Engineer: The target is a DUF3775 domain-containing protein from Ectothiorhodospiraceae.

Target sequence: MLQISPNLVCWFISHVREFHAQEDVMLPDEPDHQNETWIDEALEEHADNVVYLELKNTVEELEPELQANMVALMWLGRGDYSEDEWDLALEEAKSNWTPRTADYLLATPMGADYLAEGLAMLGHSCEDD

Starting antibody Fv, each chain numbered sequentially: VH: QVQLVQSGSELKKPGASVKVSCKASGYDFTSHNMHWVRQAPGQGLEWMGWIDVVFETETYADDFKGRFVFSLDTSVSTAYLQISSLKAEDTAVYYCARRDRRKYVLDYWGQGTLVTVSS VL: DIVMTQSPLSLPVTPGEPASISCKSSQSYLSNDNGDYYLAWYLQKPGQSPQLLIYWANNRFSGVPDRFSGSGSGTDFTLKISRVEAEDVGVYYCKQDLFDQAFGQGTKLEIK

Predicted structure:
């Protein structure tokens, strides 16, 4: 069962789309398995980006369990897990949790779309217009 | 400096309700989430759950889903635990504890509130 | 759910001698690539609320005497007191703080 508020996830989705749509934001492809070095470089490029900082701070102030909910939701929407495998996805997200989880979510180029699809798989929707 | 001051002990009958308060001082109340811990007489510590002080969203341990409700009044920097339909087995000391944002420990604790439920 | 198992549950100690308390978790949650474990130790002295002693398995919280030390990895953790003092009496709890919040059963340290 999803523990994080769907409304908070919807807020995050809209703001990640805003951040990713900014002209000077460049993100790596997910398939090449970027490491923490890339995340550190991205932080330097966006150290004064207001949307990025707001997103990062909001996620980092969440309890780790709720951060893991967001990662598992993204993996559901990415297709790594089916909707009846929520508990498995969440357990894996907990096992892979790091203090850099906010950066992982923000650095994932399709992250907002994956989160939205994951919500839909669990019976929640954001009203996208 | 950082202090969590809880309301006084309560003596209740089965079926009644109780509301325990936890007033914080010495820090920005919205900067740290609040956890609740139960200790039945002569027993160990039992984690009950927590409340997000910014979004007011609660998480409960499985044994505490139902009759236990966490809430806040940020205007007076106070967290609350309400227990409805009290049972004799709810007799315990209830602690509030502040969650550190990075270490994730419970770094400051209230003095505890004894709730006694007897016929 | 994680089960945190402490041993011994009762620990009588002569003042000035060392003490050691074991905590074992039913699951391992590695918290990051640095190997930091989100395991904490708390002391509840008689008639008091619990107080934090150790965070991240081996870091002393502010104001905790250096006779207290923590160690361990994976699922096995240890709290050591190099020389027990009378003020150290109470019940010691380990707790996993990251996921599946759980306290150990407690270890009652007594002066014999």
């Amino acid at each position: 069962m999803l523990q994080i508020s769907p409304n908070l996830v919807c807020w995050f989705i809209s703001h990640v789309r805003e951040f990713h749509a900014q002209e000077d934001v460049m993100l790596p492809d997910e398939p090449d398995h970027q490491n923490e070095t890339w995340i550190d470089e991205a932080l330097e490029e966006h150290a004064d980006n207001v949307v990025y900082l707001e997103l990062k701070n909001t996620v980092e102030e969440l309890e780790p369990e709720l951060q893991a909910n967001m990662v598992a939701l993204m993996w559901l929407g990415r297709g790594d897990y089916s909707e009846d495998e929520w508990d498995l996805a969440l357990e894996e997200a907990k096992s892979n949790w790091t203090p850099r989880t906010a950066d992982y979510l923000l650095a994932t180029p399709m992250g907002a779309d994956y989160l939205a699809e994951g919500l839909a798989m669990l019976g929640h929707s954001c009203e996208d217009d | 400096q950082v202090q969590l001051v809880q309301s006084g002990s309560e003596l209740k009958k089965p079926g009644a309700s109780v509301k325990v308060s936890c007033k914080a001082s010495g820090y920005d109340f919205t900067s740290h989430n609040m956890h609740w811990v139960r200790q039945a007489p002569g027993q160990g510590l039992e984690w009950m759950g927590w409340i997000d002080v910014v979004f007011e969203t609660e998480t409960y341990a499985d044994d505490f889903k139902g009759r236990f409700v966490f809430s806040l009044d940020t205007s007076v920097s106070t967290a609350y635990l309400q227990i409805s339909s009290l049972k004799a087995e709810d007799t315990a000391v209830y602690y509030c504890a502040r969650r550190d944002r990075r270490k994730y420990v419970l770094d400051y604790w209230g003095q505890g509130t004894l709730v006694t439920v007897s016929s | 759910d994680i089960v945190m198992t402490q041993s011994p549950l009762s620990l009588p100690v002569t003042p000035g001698e060392p003490a050691s308390i074991s905590c074992k978790s039913s699951q391992s949650y590695l918290s990051n690539d640095n190997g930091d474990y989100y395991l904490a130790w708390y002391l509840q002295k008689p008639g008091q609320s619990p107080q934090l002693l150790i965070y991240w398995a081996n870091n002393r919280f502010s104001g905790v005497p250096d006779r207290f030390s923590g160690s361990g990895s994976g699922t096995d953790f240890t709290l050591k007191i190099s020389r027990v003092e009378a003020e150290d009496v109470g019940v010691y709890y380990c707790k996993q703080d990251l996921f599946d919040q759980a306290f150990g059963q407690g270890t009652k340290l007594e002066i014999k």

Analyst: Every structure and binding outcome here comes from computation, with nothing measured experimentally.

Engineer: Is the variant with light-chain Q27N and F99W an improvement over the starting design?

Analyst: No, it's a predicted step backward. Trp99 meets the same target residues as Phe99 (Pro64, Glu65, Lys94 and Trp97), so the larger ring finds no new partner. Position 27 loses its faint contact with target Glu91, and light-chain Asp100 loses its salt bridge to target Lys94. Either change could be responsible.

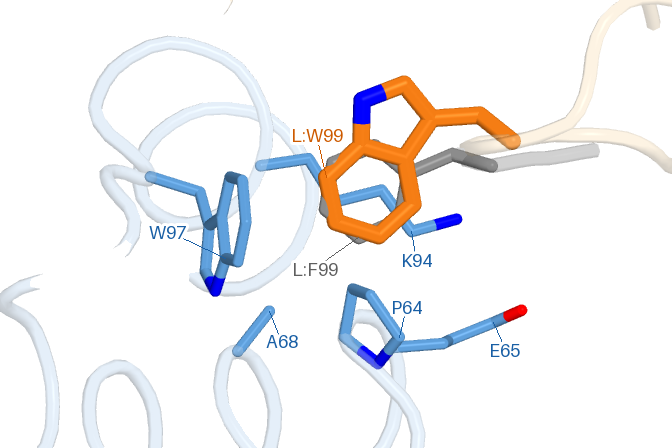
Light-chain F99W near target Pro64, Glu65, Lys94 and Trp97, with the old side chain gray, the new one orange and target residues blue. Throughout, dashed lines are the polar contacts of just the one model drawn; a bond that most other predictions lack is treated as absent in the text.

Engineer: Can you help me understand how heavy-chain W50H and R99H, with light-chain Q27N, affect recognition?

Analyst: Predicted recognition suffers, and the antibody can't be placed reliably. In the starting design, heavy-chain Trp50 lies against target Glu63 and Leu66, while Arg99 forms a salt bridge with Glu63. Histidine is smaller than either and mostly uncharged, so it plausibly fills neither role.

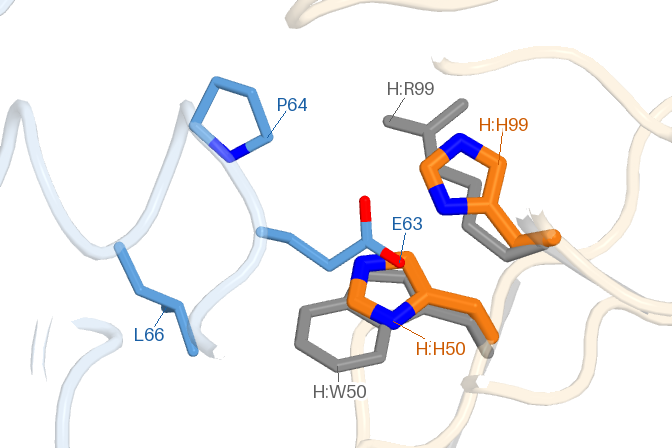
Heavy-chain W50H and R99H beside target Glu63, Pro64 and Leu66.

Engineer: How do heavy-chain V54K, F55W and L106D change affinity?

Analyst: They probably raise predicted affinity, and this variant becomes the current lead. Trp55 keeps the contact Phe55 had with target Leu8. Lys54 grazes target Thr58, where valine had no steady partner, and position 106 stays off the target.

Heavy-chain Thr57, Arg101 and Arg102 gain packing against target Ser5, Glu61 and Glu60, respectively. That may outweigh losing the heavy-chain Asn33 hydrogen bond to target Glu63 and the light-chain Asp100 salt bridge.

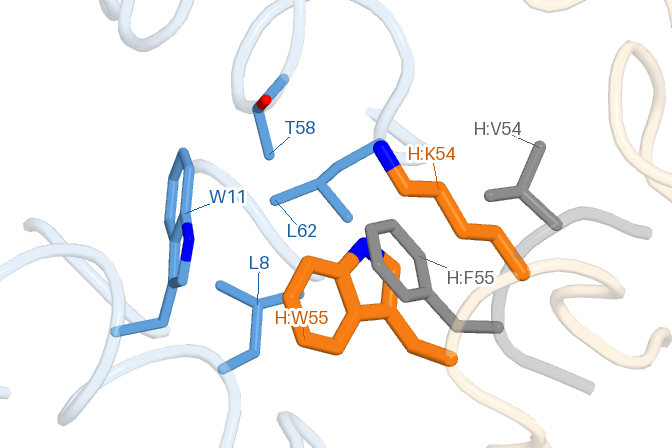
Heavy-chain F55W and V54K near target Leu8, Trp11, Thr58 and Leu62.

Engineer: True or false: heavy-chain W55M with light-chain L30S and D33I would favor binding over the current lead.

Analyst: False; they strongly disfavor predicted binding. Met55 still meets target Leu8, and Ile33 replaces a like-charge encounter with target Glu36 by packing against it and Thr98. But Ser30 loses leucine's slight contact with target Lys94 and Ser95. Heavy-chain Thr57 leaves target Ser5, while heavy-chain Arg102 loses packing and Tyr104 a backbone hydrogen bond at target Glu60. New polar contacts elsewhere apparently don't compensate.

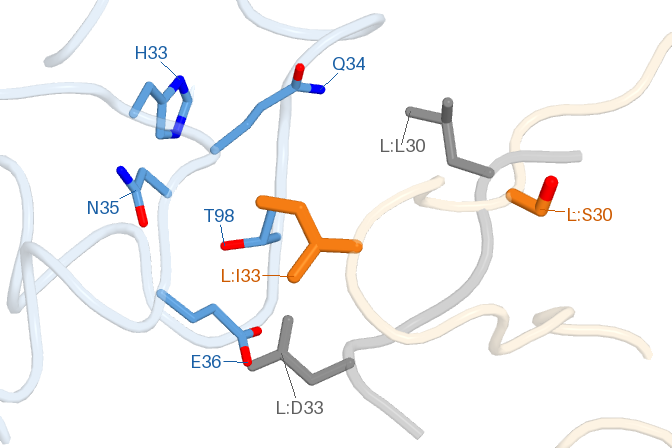
Light-chain D33I and L30S with target His33 through Glu36 and Thr98, the old binder overlaid on the new pose.

Engineer: Do heavy-chain N33W, R99Y and Y104N improve on the current lead?

Analyst: No, they're a large predicted step backward, leaving no trustworthy binding pose. Tyrosine cannot reproduce the Arg99 salt bridge to target Glu63. Tyr104 covers target Pro64 and Trp97 and hydrogen-bonds to Gln67 and the Glu60 backbone, a span asparagine is unlikely to match. Tryptophan at 33 might also crowd target Glu61 and Glu63.

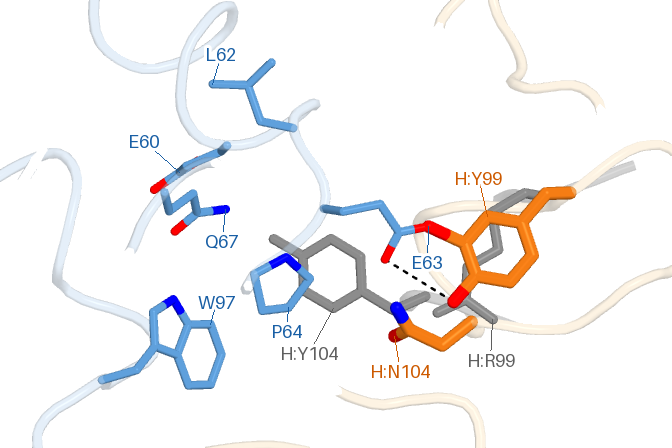
Heavy-chain Y104N and R99Y near target Glu60, Glu63, Pro64, Gln67 and Trp97.

Engineer: What do heavy-chain W55M, T57N and R101Y do to recognition?

Analyst: Predicted recognition looks essentially the same, so the current lead stays. Met55 extends from target Leu8 to Ile4 and Ser5, while Asn57 gives up threonine's contact with Ser5 and only brushes Gln3. Tyr101 touches target Glu60 as well as Glu61, but heavy-chain Arg102 loses its Glu60 packing. The gains and losses seem to cancel.

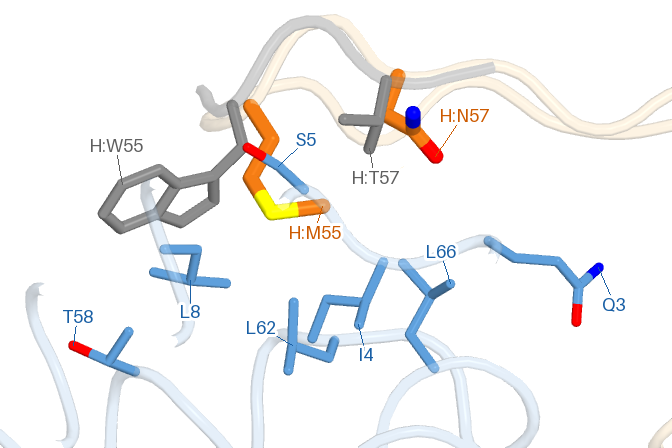
Heavy-chain W55M and T57N near target Gln3, Ile4, Ser5 and Leu8.

Engineer: How does affinity respond to heavy-chain W55M with light-chain Q101R?

Analyst: It's predicted to fall sharply. Met55 retains target Leu8, and light-chain Arg101 forms salt bridges with target Glu63 and Glu65, where glutamine only skimmed Glu63. However, heavy-chain Thr57 and Arg102 lose their packing against target Ser5 and Glu60. Since W55M was tolerated in the previous variant, the arginine may be disturbing the fit despite its complementary charge, though that isn't isolated.

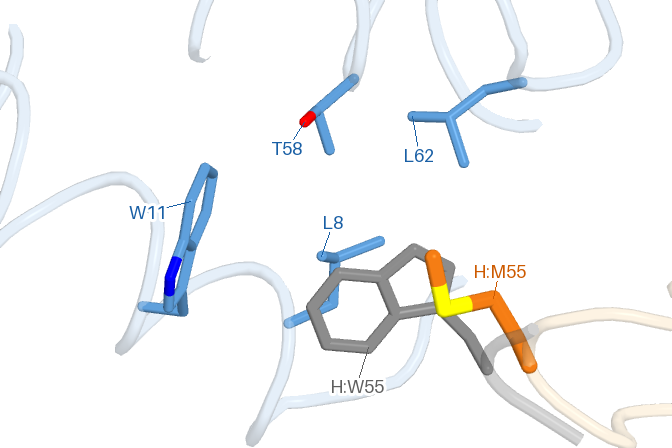
Heavy-chain W55M near target Leu8, Trp11, Thr58 and Leu62.

Engineer: True or false: heavy-chain R101S and Y104L would favor binding.

Analyst: True, by prediction, and this becomes the current lead. Ser101 keeps the contact with target Glu61, suggesting that a positive charge is dispensable there. Leu104 retains target Pro64 but gives up tyrosine's Trp97 contact and hydrogen bonds, and heavy-chain Arg102 loses its packing on target Glu60. Smaller side chains might let this CDR-H3 loop settle more easily, but the contacts don't explain the gain.

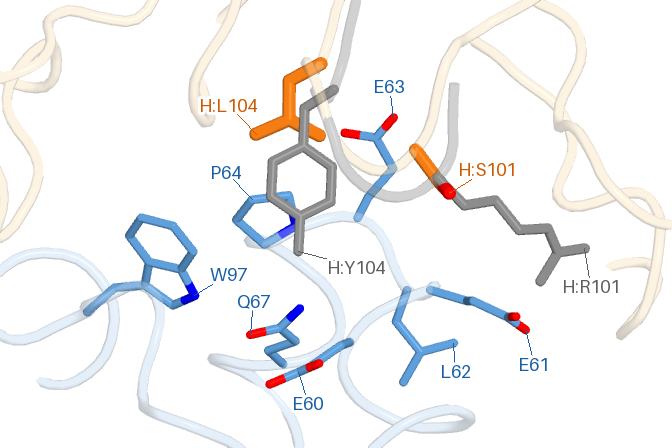
Heavy-chain Y104L and R101S near target Glu60, Glu61, Pro64, Gln67 and Trp97.

Engineer: Is the heavy-chain W50Y and W55D variant an improvement?

Analyst: No, it's predicted to be on par, and isn't kept. Tyr50 holds target Glu63 but loses Leu66. Asp55 stays against target Leu8 and trades Thr58 for Ser5, which heavy-chain Thr57 releases. New hydrogen bonds may offset the smaller nonpolar surface: heavy-chain Asn33 and Ser101 reach the backbone of target Glu61 and Glu60, and Arg102 reaches target Asn57.

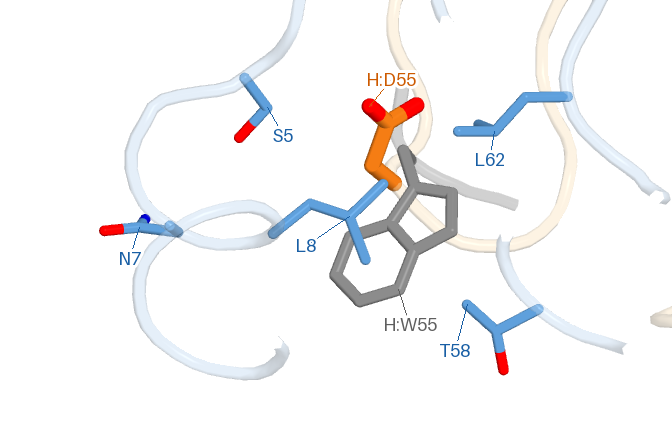
Heavy-chain W55D near target Ser5, Asn7, Leu8, Thr58 and Leu62.

Engineer: Can you explain the effect of heavy-chain D52F and light-chain D36I on recognition?

Analyst: Predicted recognition improves, making this the current lead. Asp52 hardly reached target Leu62 and Leu66, whereas Phe52 nestles against Leu8, Glu61 and Leu62. An aromatic ring should suit those leucines better than a carboxylate does. Nearby, heavy-chain Trp50 gains target Leu62 and Lys54 gains Glu61, although Thr57 loses Ser5.

Light-chain position 36 has no steady target contact either way, but light-chain Asp33 no longer sits close to target Glu36. Both changes also remove negative charge facing an acidic protein, so the ring can't take sole credit.

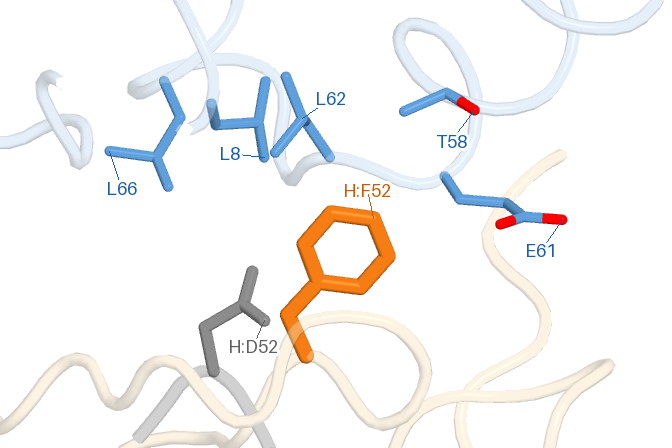
Heavy-chain D52F beside target Leu8, Thr58, Glu61, Leu62 and Leu66.

Engineer: How do heavy-chain R99T and S101F, with light-chain L98T, change affinity?

Analyst: They probably lower it greatly, and the prediction settles on no dependable pose. Threonine at heavy-chain 99 cannot form arginine's salt bridge with target Glu63. At light-chain 98, it offers less nonpolar surface than leucine to target Pro64 and Trp97. Phe101 adds bulk by target Glu61, though tyrosine was tolerated there earlier, so I suspect the threonines more.

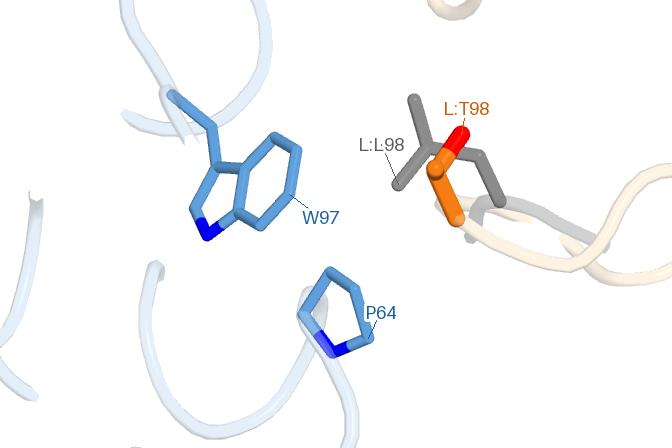
Light-chain L98T beside target Pro64 and Trp97.

Engineer: True or false: heavy-chain E56D and light-chain S31D would favor binding.

Analyst: False; predicted binding is about the same, and the current lead stands. Neither position makes steady contact with the target before or after, which likely explains the indifference.

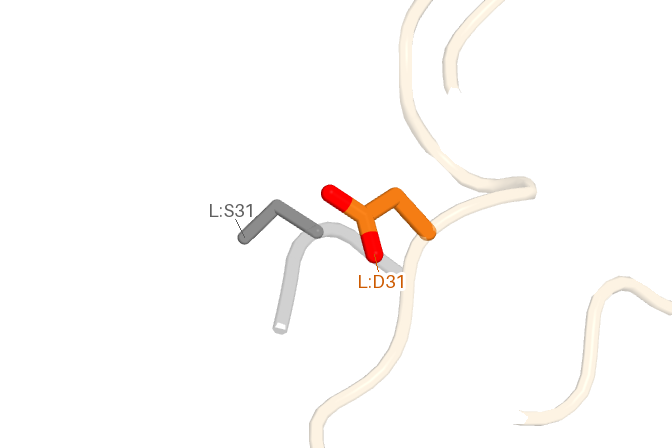
Light-chain S31D, with no target residue close enough to draw.

Engineer: Does the light-chain D97G and D100R variant improve on the current lead?

Analyst: No, it's a large predicted step backward. Replacing Asp100 removes a like charge near target Glu65, but Arg100 finds no steady partner, and Gly97 loses aspartate's slight contact with target Glu63. Heavy-chain Trp50 and Lys54 lose their packing against target Leu62 and Glu61, and light-chain Asp33 again approaches target Glu36. Glycine may loosen CDR-L3, or arginine may shift the docking.

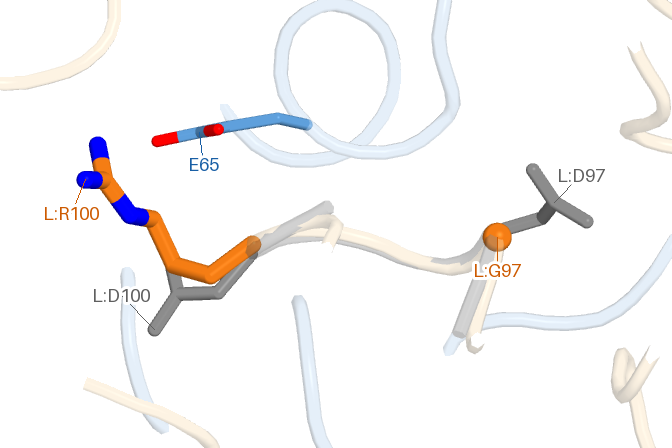
Light-chain D100R and D97G near target Glu65.

Engineer: How is recognition affected by light-chain S31D and N34D?

Analyst: It looks essentially unchanged in the prediction, so neither is kept. Position 31 remains off the target. Asp34 touches target Pro99, where asparagine had no steady partner, but this peripheral contact appears to add little.

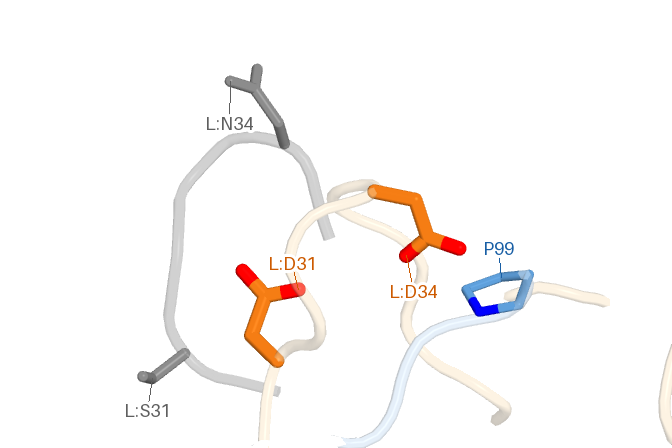
Light-chain N34D and S31D with target Pro99, the old binder overlaid on the new pose.

Engineer: Which design is best overall?

Analyst: The one carrying heavy-chain D52F, V54K, F55W, R101S, Y104L and L106D, plus light-chain D36I. It is predicted to bind far better than the start, with a confidently modelled interface.

Final sequence: VH: QVQLVQSGSELKKPGASVKVSCKASGYDFTSHNMHWVRQAPGQGLEWMGWIFVKWETETYADDFKGRFVFSLDTSVSTAYLQISSLKAEDTAVYYCARRDSRKLVDDYWGQGTLVTVSS VL: DIVMTQSPLSLPVTPGEPASISCKSSQSYLSNDNGIYYLAWYLQKPGQSPQLLIYWANNRFSGVPDRFSGSGSGTDFTLKISRVEAEDVGVYYCKQDLFDQAFGQGTKLEIK

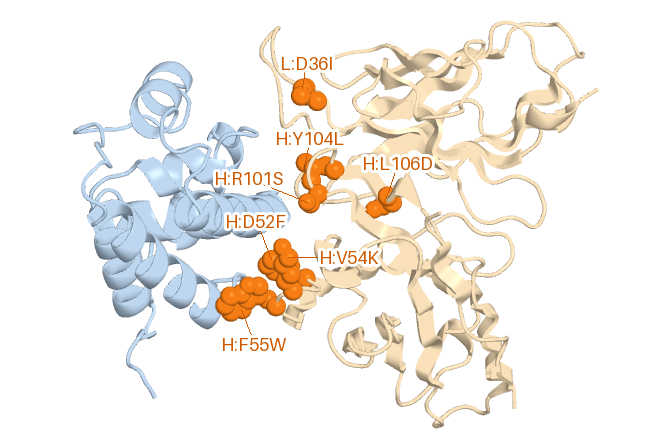
The whole final complex, with the target pale blue, the binder pale orange and side chains that differ from the start as orange spheres.

Engineer: What does this target want from a binder?

Analyst: The predictions favor polar partners for its acidic stretch, flanked by nonpolar cover. Target Glu63 takes a salt bridge from heavy-chain Arg99 and hydrogen bonds from heavy-chain His35 and light-chain Gln101. Heavy-chain Lys54 and Arg102 pair with target Glu61 and Glu60, while a small serine suffices at heavy-chain 101.

On one side, aromatics at heavy-chain 50, 52 and 55 cover target Leu8, Trp11, Leu62 and Leu66, with some latitude at 50 and 55. On the other, heavy-chain Leu104 and light-chain Tyr38, Leu98 and Phe99 supply hydrophobic surface for target Pro64 and Trp97.

The predictions argue against replacing heavy-chain Arg99, since every variant doing so lacks a reliable pose, and against adding arginine at light-chain 100 or 101 merely to match the target's charge. Those changes always came with others, so the blame remains an inference.